# Redesigning a nanobody against Mut7-C ubiquitin

Target, Mut7-C ubiquitin from Bacillota: MCGKSNKIEIRGFLQLDSYIRKKYGSMPVFLEVEGPLSGFELAYRMGIDPQDVEVIFVNGFVQGLDYTINPGDRMAFLPPGCPGPYRIALGFYGKNQDNEANFKIINRKKK

Starting nanobody (numbered sequentially, not by an antibody scheme): QVQLQESGGGLVQAGGSLRLSCTVSGRTSDIYRLGWFRQAAGKGREFVAAMRWRDDSTYHTDSVKGRFTISKDSAKNTMYLQMNSLKPEDTAVYYCAHIVGFSVSLGIITVDNWGQGTQVTVSS

Here is the predicted structure of the unmutated complex.
Amino acid sequence: MCGKSNKIEIRGFLQLDSYIRKKYGSMPVFLEVEGPLSGFELAYRMGIDPQDVEVIFVNGFVQGLDYTINPGDRMAFLPPGCPGPYRIALGFYGKNQDNEANFKIINRKKK
Amino acid sequence: QVQLQESGGGLVQAGGSLRLSCTVSGRTSDIYRLGWFRQAAGKGREFVAAMRWRDDSTYHTDSVKGRFTISKDSAKNTMYLQMNSLKPEDTAVYYCAHIVGFSVSLGIITVDNWGQGTQVTVSS
């Protein structure tokens, strides 16, 4: 798929994989959208409670649920409990951030 | 947009207690998670604790577990950080933040907005 498709390629992991397969009959799912929408908005449209999602991946990069997803994007919903191999498969490699809490903090632009 | 204002910082002796407040305003109907972070002089900002706004479930880093408690008052749109048994190494500027992505297993926190911070100084 090139970035000019009217559809978003959507995956879910763990219980969200099962949910999406049961509801949509396939994995991944390609949903047609009229324009850009946030990860929150997409979750709501698919009947996914955003509180059950930890992060989303969009085009191989981890994002918060407030991130704008464009038609043609590839994305995934990640619930709690995704294991380390998912990190490698999704393009995350081994190293933690330099901070003491072992968290990488990703800041959004302020409006 | 969620806007945040911290208060309650100050000077306290080691072993003492302090309660921080974070008042939330703006688009509060869309709160996903709120969290506390801190930054000691010359160091990077680090995560302290987070709360899932829907059900008050919480996560604290190991260095503050048992000493710090995050809570909220939904009627006042206010999150709190109760800090007990304070140590000199807890000295930092404390920030509240609107968290829009949170994964312990991936070690990732995505923040879309920060408060301006409140200084906590713990003397020996």

All structures and binding effects described here are computed predictions, not measurements.

## 1. G101D+S103P

What's the verdict on G101D+S103P in the binder's CDR3 loop?

Prediction: Strongly unfavourable, with no reliable binding pose. Gly101 originally lies near the target's Glu54, Val55 and Gly64, while Ser103 hydrogen-bonds to Glu54. Aspartate brings negative charge toward that glutamate, and proline has no hydroxyl to offer it. Either could be responsible.

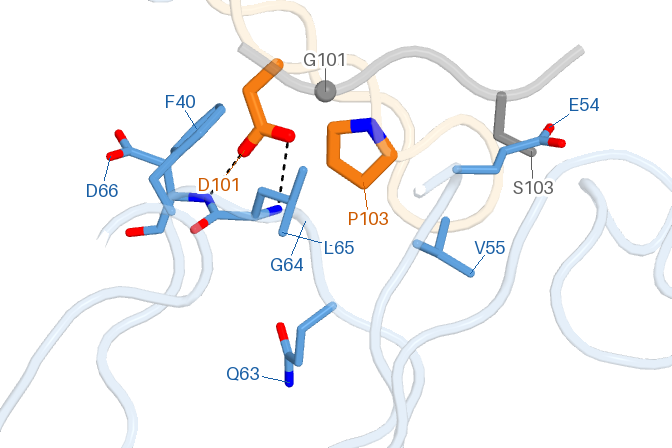
G101D+S103P near the target's Glu54, Val55 and Gly64, with old side chains gray, new ones orange and target residues blue. The close-ups each come from a single predicted structure, whose polar contacts are dashed; only those that persist from model to model count as bonds in the text.

## 2. D112F

Does D112F gain or lose affinity for the target?

Prediction: It gains affinity. The binder's Asp112 sits close to the target's Asp66, pairing two negative charges. Phenylalanine rests against Asp66 instead and forms a backbone hydrogen bond with the target's Lys109. Relief of the repulsion probably helps, and this becomes the best design so far.

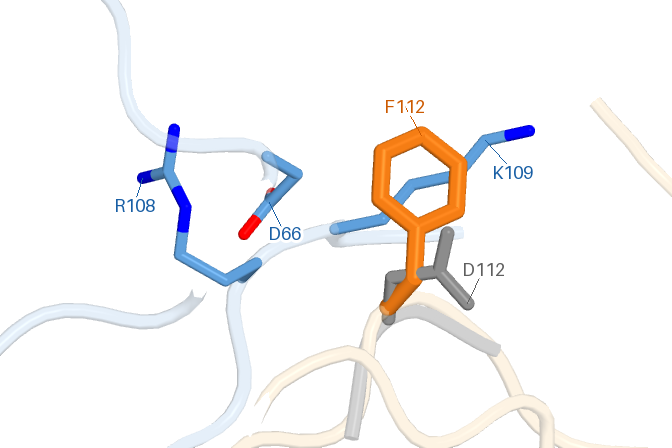
D112F beside the target's Asp66, Arg108 and Lys109.

## 3. Y32N+R33T

Would Y32N+R33T in CDR1 hurt the binder's grip?

Prediction: Yes, severely, and the model cannot place the binder with confidence. Tyr32 lies against the target's Phe40, Pro50 and Gln51 and hydrogen-bonds to the backbone of Val53. The binder's Arg33 only grazes the target, so losing the ring is the likelier cause, though the substitutions are not separated.

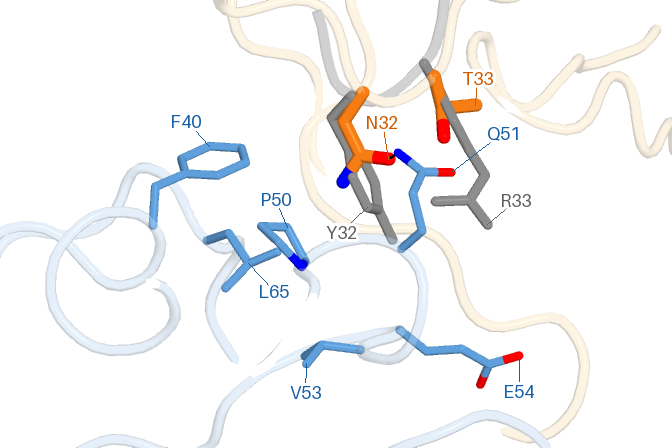
Y32N+R33T near the target's Phe40, Pro50, Gln51 and Val53.

## 4. I108L+N113W

How does I108L+N113W fare?

Prediction: Unfavourably, with weaker binding. The binder's Ile108 nestles among the target's Val62, Phe92 and Ile106, and leucine trades Phe92 for Lys104. Trp113 reaches the target's Lys109, where asparagine had no stable contact. Leucine's different branching may suit this hydrophobic patch less well, but the tryptophan could also be costly.

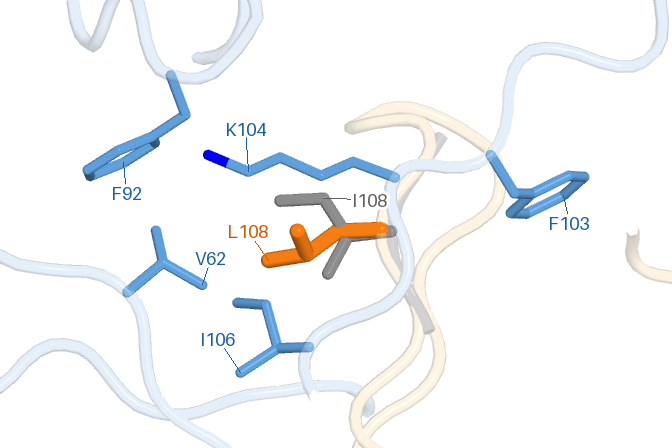
I108L among the target's Val62, Phe92, Lys104 and Ile106.

## 5. V104M+L106W

Does affinity rise or fall with V104M+L106W?

Prediction: It falls. The binder's position 104 makes only glancing contact as either residue. At 106, leucine leans on the target's Arg87, whereas tryptophan moves to Phe57, Leu78 and Gly84. The binder's Phe112 also loses touch with the target's Asp66, suggesting that the added bulk shifts the loop.

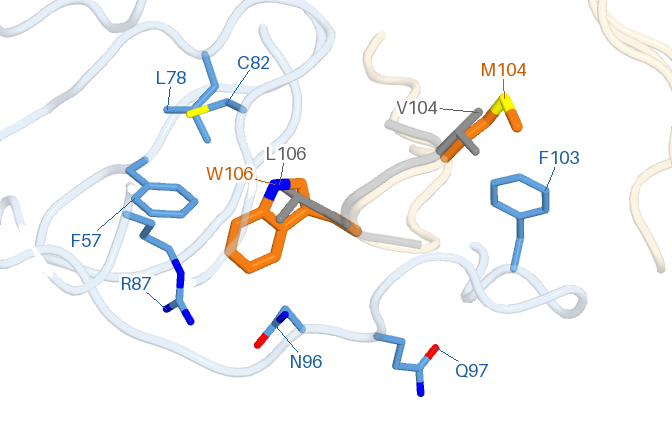
L106W+V104M with the target's Phe57, Leu78, Arg87 and Phe103.

## 6. G101N+T110M

Would G101N+T110M weaken the binder's hold?

Prediction: Yes, greatly, leaving no dependable pose. The binder's Gly101 and Thr110 both lie by the target's Gly64, with the threonine also touching Ile106 and Arg108. Both replacements are larger and may crowd this spot. As in design 1, a side chain at 101 accompanies the loss of the pose.

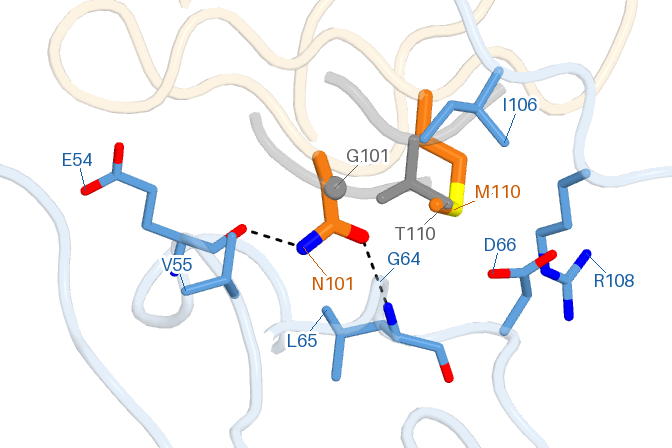
T110M+G101N near the target's Gly64, Leu65, Ile106 and Arg108.

## 7. V100I+F112D

What's the verdict on V100I+F112D?

Prediction: Very unfavourable, and the binding pose is uncertain. The binder's Val100 touches the target's Phe40 and Asp66 and pairs its backbone with Leu65. F112D brings back the negative charge that sat near Asp66. The starting design binds in the model despite that charge, so the larger isoleucine probably contributes.

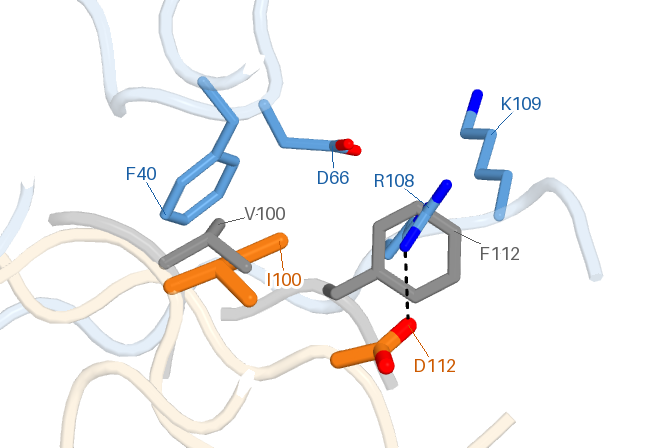
V100I+F112D near the target's Phe40, Asp66 and Lys109.

## 8. R33N+V100H

Does R33N+V100H gain or lose affinity?

Prediction: It loses a great deal, with no trustworthy pose. The binder's Arg33 merely brushes the target's Gln51 and Val53. Histidine at 100 puts a polar ring where valine fits against the target's Phe40 and Asp66. Together with design 7, this hints at limited room there, although neither design isolates that position.

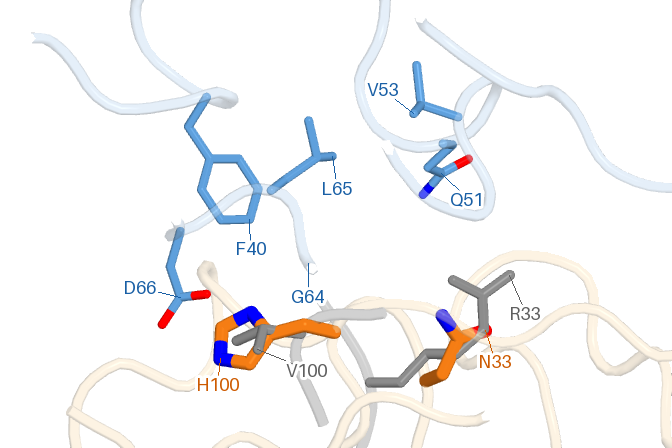
V100H+R33N near the target's Phe40, Gln51, Leu65 and Asp66.

## 9. F102Y+I109V

Would F102Y+I109V hurt binding?

Prediction: Yes, it would weaken it. The binder's Tyr102 keeps the phenylalanine's backbone bond to the target's Glu54 and its contact with Phe103. Val109 retains the isoleucine's contacts and adds the target's Ile105. These contacts do not explain the decline.

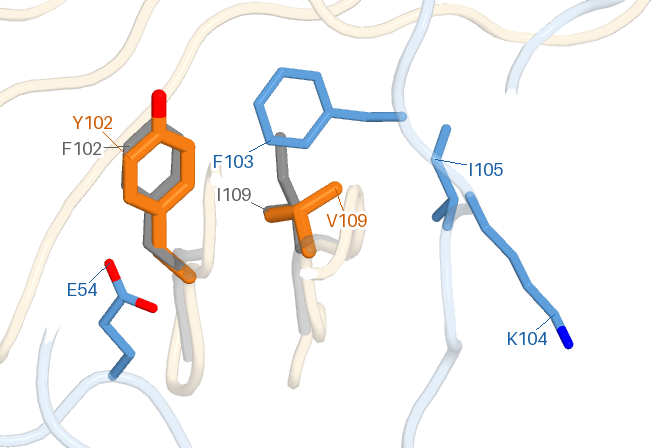
I109V+F102Y beside the target's Glu54, Phe103 and Ile105.

## 10. I109V

What's the verdict on I109V alone?

Prediction: Neutral, with binding about the same. Valine again touches the target's Phe103 and Ile105 and preserves the backbone bonds to Lys104 and Ile106. This points to the added hydroxyl of F102Y as the likely liability in design 9. The best design so far still carries only D112F.

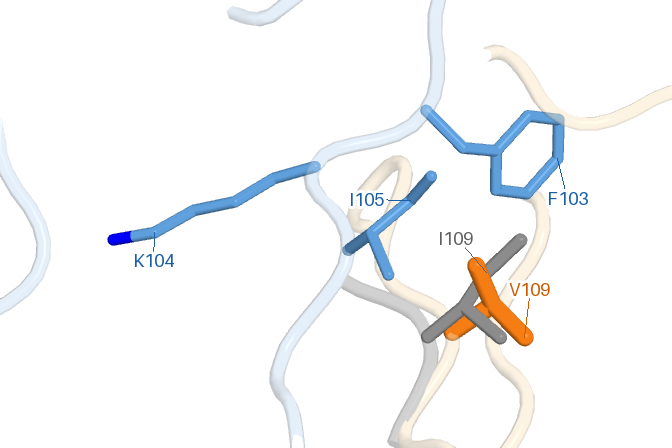
I109V against the target's Phe103, Lys104 and Ile105.

## 11. G107Y+T110A

Does G107Y+T110A gain or lose affinity?

Prediction: It gains a great deal. The binder's Gly107 offers only a backbone bond to the target's Lys104. Tyrosine keeps that bond and lays its ring against the target's Phe103. Ala110 only skims the target's Gly64 and Ile106, where threonine made fuller contact. The aromatic pairing is a plausible reason, though the smaller alanine may help too. Both substitutions join D112F in the best design so far.

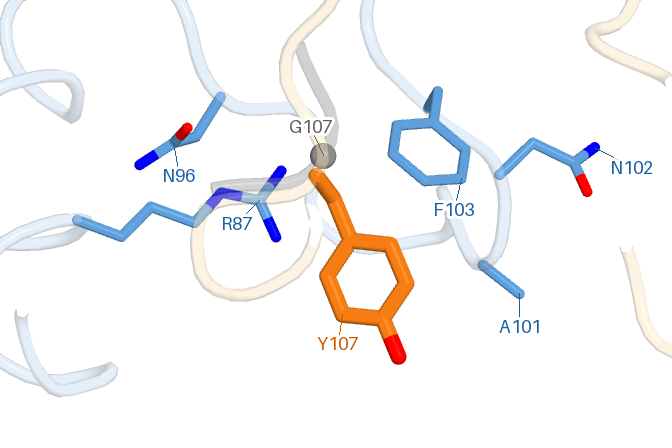
G107Y near the target's Arg87, Ala101 and Phe103.

## 12. Y32I+F112S

Would Y32I+F112S loosen the binder's grip?

Prediction: Yes, binding would weaken. Ile32 still touches the target's Phe40, Pro50 and Gln51 but loses the tyrosine's hydrogen bonds to Gln51, Val53 and Glu54. Ser112 keeps the target's Asp66 and gives up Arg108, while the binder's Val111 loses its backbone bond to that arginine. Losses at either site could matter.

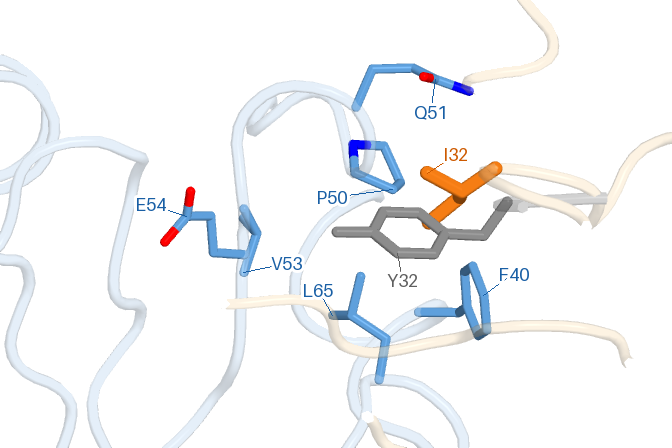
Y32I beside the target's Phe40, Pro50, Gln51, Val53 and Glu54.

## 13. Y107L+I108Y

How does Y107L+I108Y fare?

Prediction: Unfavourably, with weaker binding. Leu107 keeps contact with the target's Phe103. Tyr108 retains the target's Val62 and Ile106, adds Val55 and Gln63, and hydrogen-bonds to the backbone of Gly64. The extra contacts bring no net benefit, perhaps because leucine is a poorer partner for Phe103 than an aromatic ring.

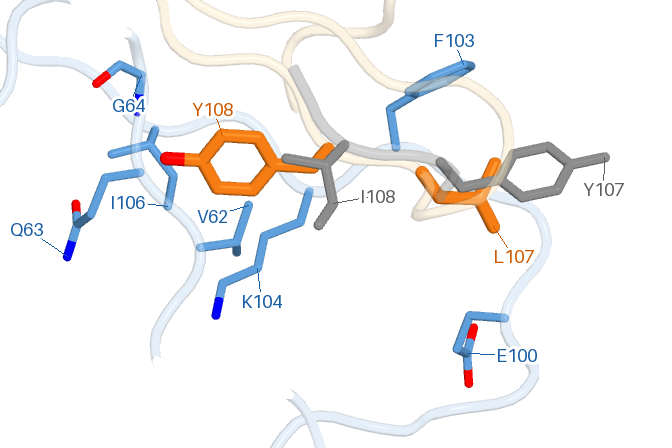
I108Y+Y107L near the target's Val62, Gln63, Gly64 and Phe103.

## 14. Y32L+Y107Q

Does affinity rise or fall with Y32L+Y107Q?

Prediction: It falls sharply. Like isoleucine, Leu32 keeps the tyrosine's packing but none of its hydrogen bonds. Gln107 holds the backbone bond to the target's Lys104 but leaves Phe103. Weakening two separate parts of the interface at once may account for the size of the drop.

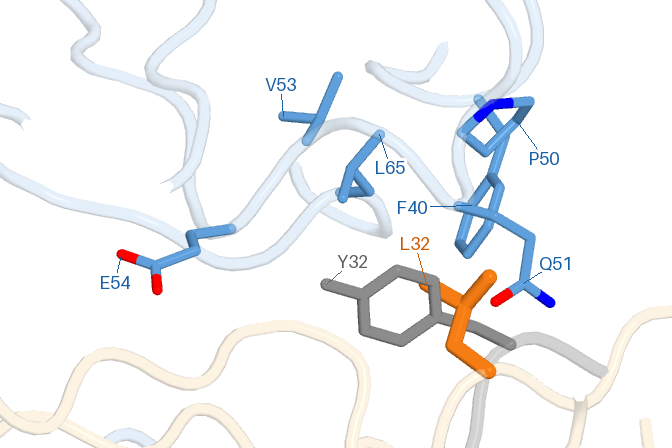
Y32L beside the target's Phe40, Pro50, Gln51, Val53 and Glu54.

## 15. Y59Q+V111Y

Would Y59Q+V111Y hurt the binder's grip?

Prediction: Yes, badly, and no convincing pose emerges. Tyr59 in CDR2 is another ring against the target's Phe103, while the binder's Val111 pairs its backbone with the target's Ile106 and Arg108. Glutamine removes the ring, and a bulky tyrosine might disturb the pairing. Their effects cannot be told apart.

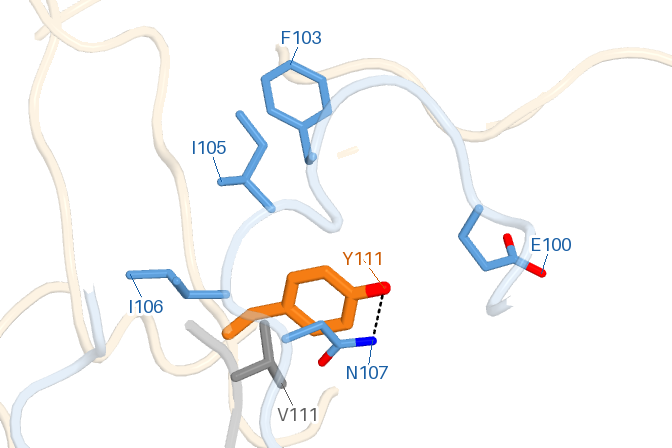
V111Y near the target's Phe103, Ile105, Ile106 and Asn107.

## 16. S105R+Y107L

What's the verdict on S105R+Y107L?

Prediction: Unfavourable, with weaker binding. Arg105 keeps the serine's hydrogen bond to the backbone of the target's Cys82 and spreads over Gly81, Cys82 and Pro83. Leu107 touches the target's Phe92 as well as Phe103. Contacts alone do not explain the loss, but Y107L is shared with design 13, again suggesting that the ring matters.

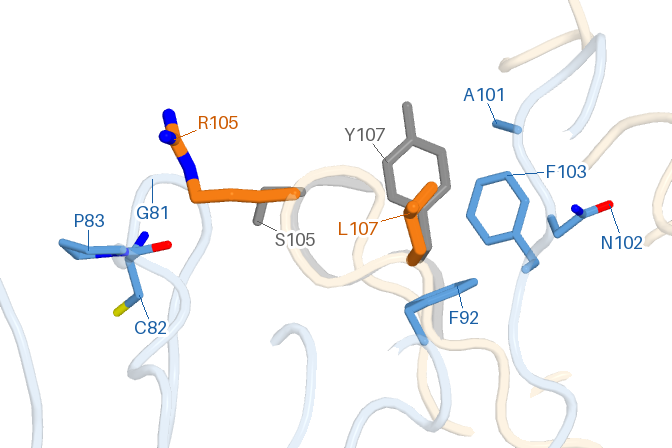
Y107L+S105R near the target's Cys82, Pro83, Phe92 and Phe103.

## 17. I31G+Y107A

Does I31G+Y107A gain or lose affinity?

Prediction: It loses heavily. The binder's position 31 only grazes the target's Gln51, before and after. Ala107 keeps the backbone bond to the target's Lys104 but no longer reaches Phe103. That lost contact is the clearest suspect, although glycine could also make CDR1 more flexible.

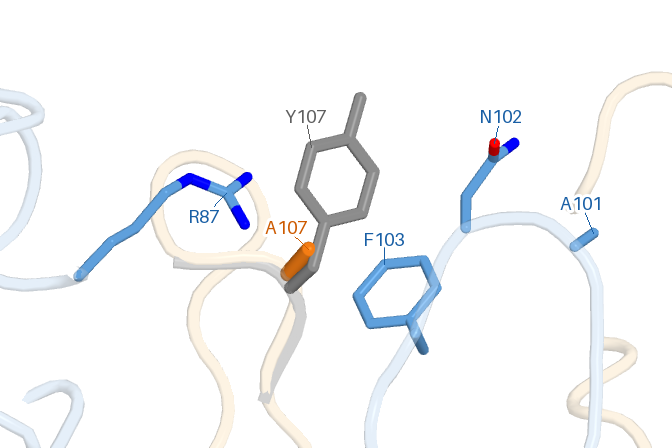
Y107A near the target's Arg87, Ala101 and Phe103.

## 18. R33N+Y107G

Would R33N+Y107G weaken the binder's hold?

Prediction: Yes, by a wide margin. The binder's position 33 stays in faint contact with the target's Gln51, while Gly107 gives up Phe103. Ala110 is still present, so this supports Tyr107 as the main source of the gain in design 11, with the caveat that R33N may carry its own cost.

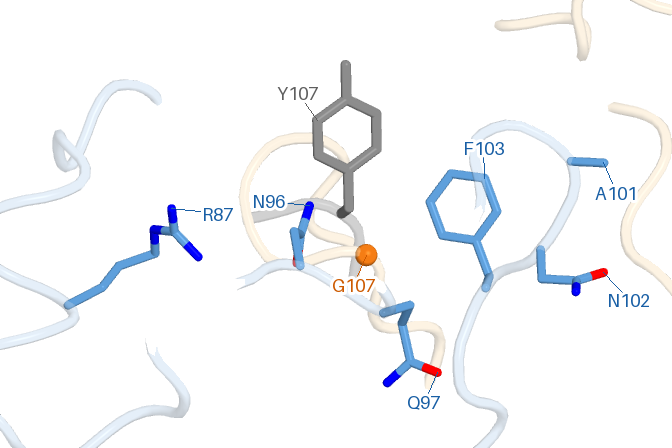
Y107G near the target's Arg87, Ala101 and Phe103.

## 19. I109V+F112N

What's the verdict on I109V+F112N?

Prediction: Favourable, as binding improves. Val109 again adds contact with the target's Ile105. Asn112 gives up the phenylalanine's contact with the target's Arg108 but hydrogen-bonds to Asp66, as a neutral amide can without repelling it. I109V alone is neutral in design 10, so asparagine is the likelier contributor, though the background has changed. Both substitutions are kept.

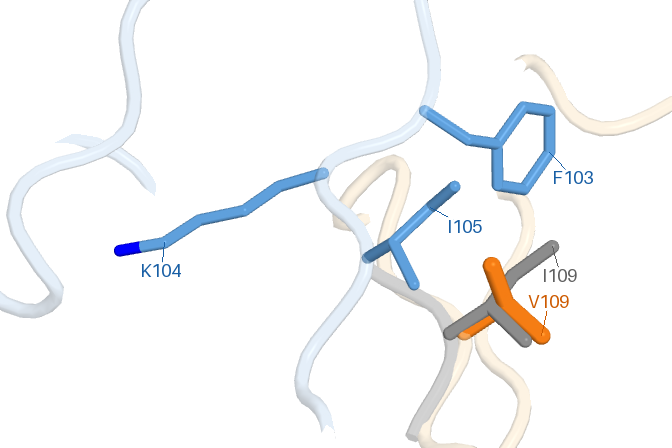
I109V against the target's Phe103, Lys104 and Ile105.

## What this target wants from a binder

Design 19 is the best overall. It carries G107Y+I109V+T110A+D112N and has a confidently modelled interface, with predicted binding far stronger than at the start.

Final sequence: QVQLQESGGGLVQAGGSLRLSCTVSGRTSDIYRLGWFRQAAGKGREFVAAMRWRDDSTYHTDSVKGRFTISKDSAKNTMYLQMNSLKPEDTAVYYCAHIVGFSVSLYIVAVNNWGQGTQVTVSS

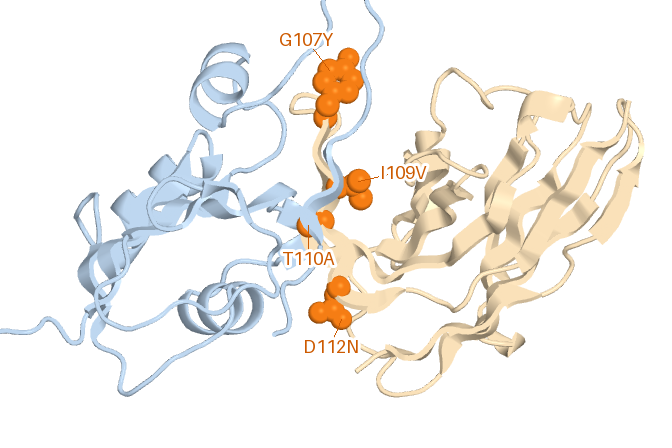
The final complex, with the target pale blue, the binder pale orange and side chains that differ from the start as orange spheres.

The predictions favor a CDR3 that pairs its backbone with the target's Lys104, Ile106 and Arg108 through binder positions 107, 109 and 111. Around the target's Phe103, they favor aromatic rings: Tyr107 above all, alongside the binder's Phe47, Tyr59 and Phe102. Isoleucine at 108 suits the target's hydrophobic Val62 and Ile106, either valine or isoleucine serves at 109, and Leu106 rests against the target's Arg87.

The target's acidic residues appear to want hydrogen-bond donors, with Ser103 facing Glu54, Asn112 facing Asp66, and Arg54 forming a salt bridge to Asp49. In CDR1, Tyr32 supplies both packing and hydrogen bonds, a combination that leucine and isoleucine do not reproduce.

The predictions argue against a negative charge at binder position 112, replacing the tyrosines at 32 or 107, and adding a hydroxyl at 102. They also favor staying compact at Val100, Gly101, Ala110 and Val111, although that evidence comes from paired substitutions.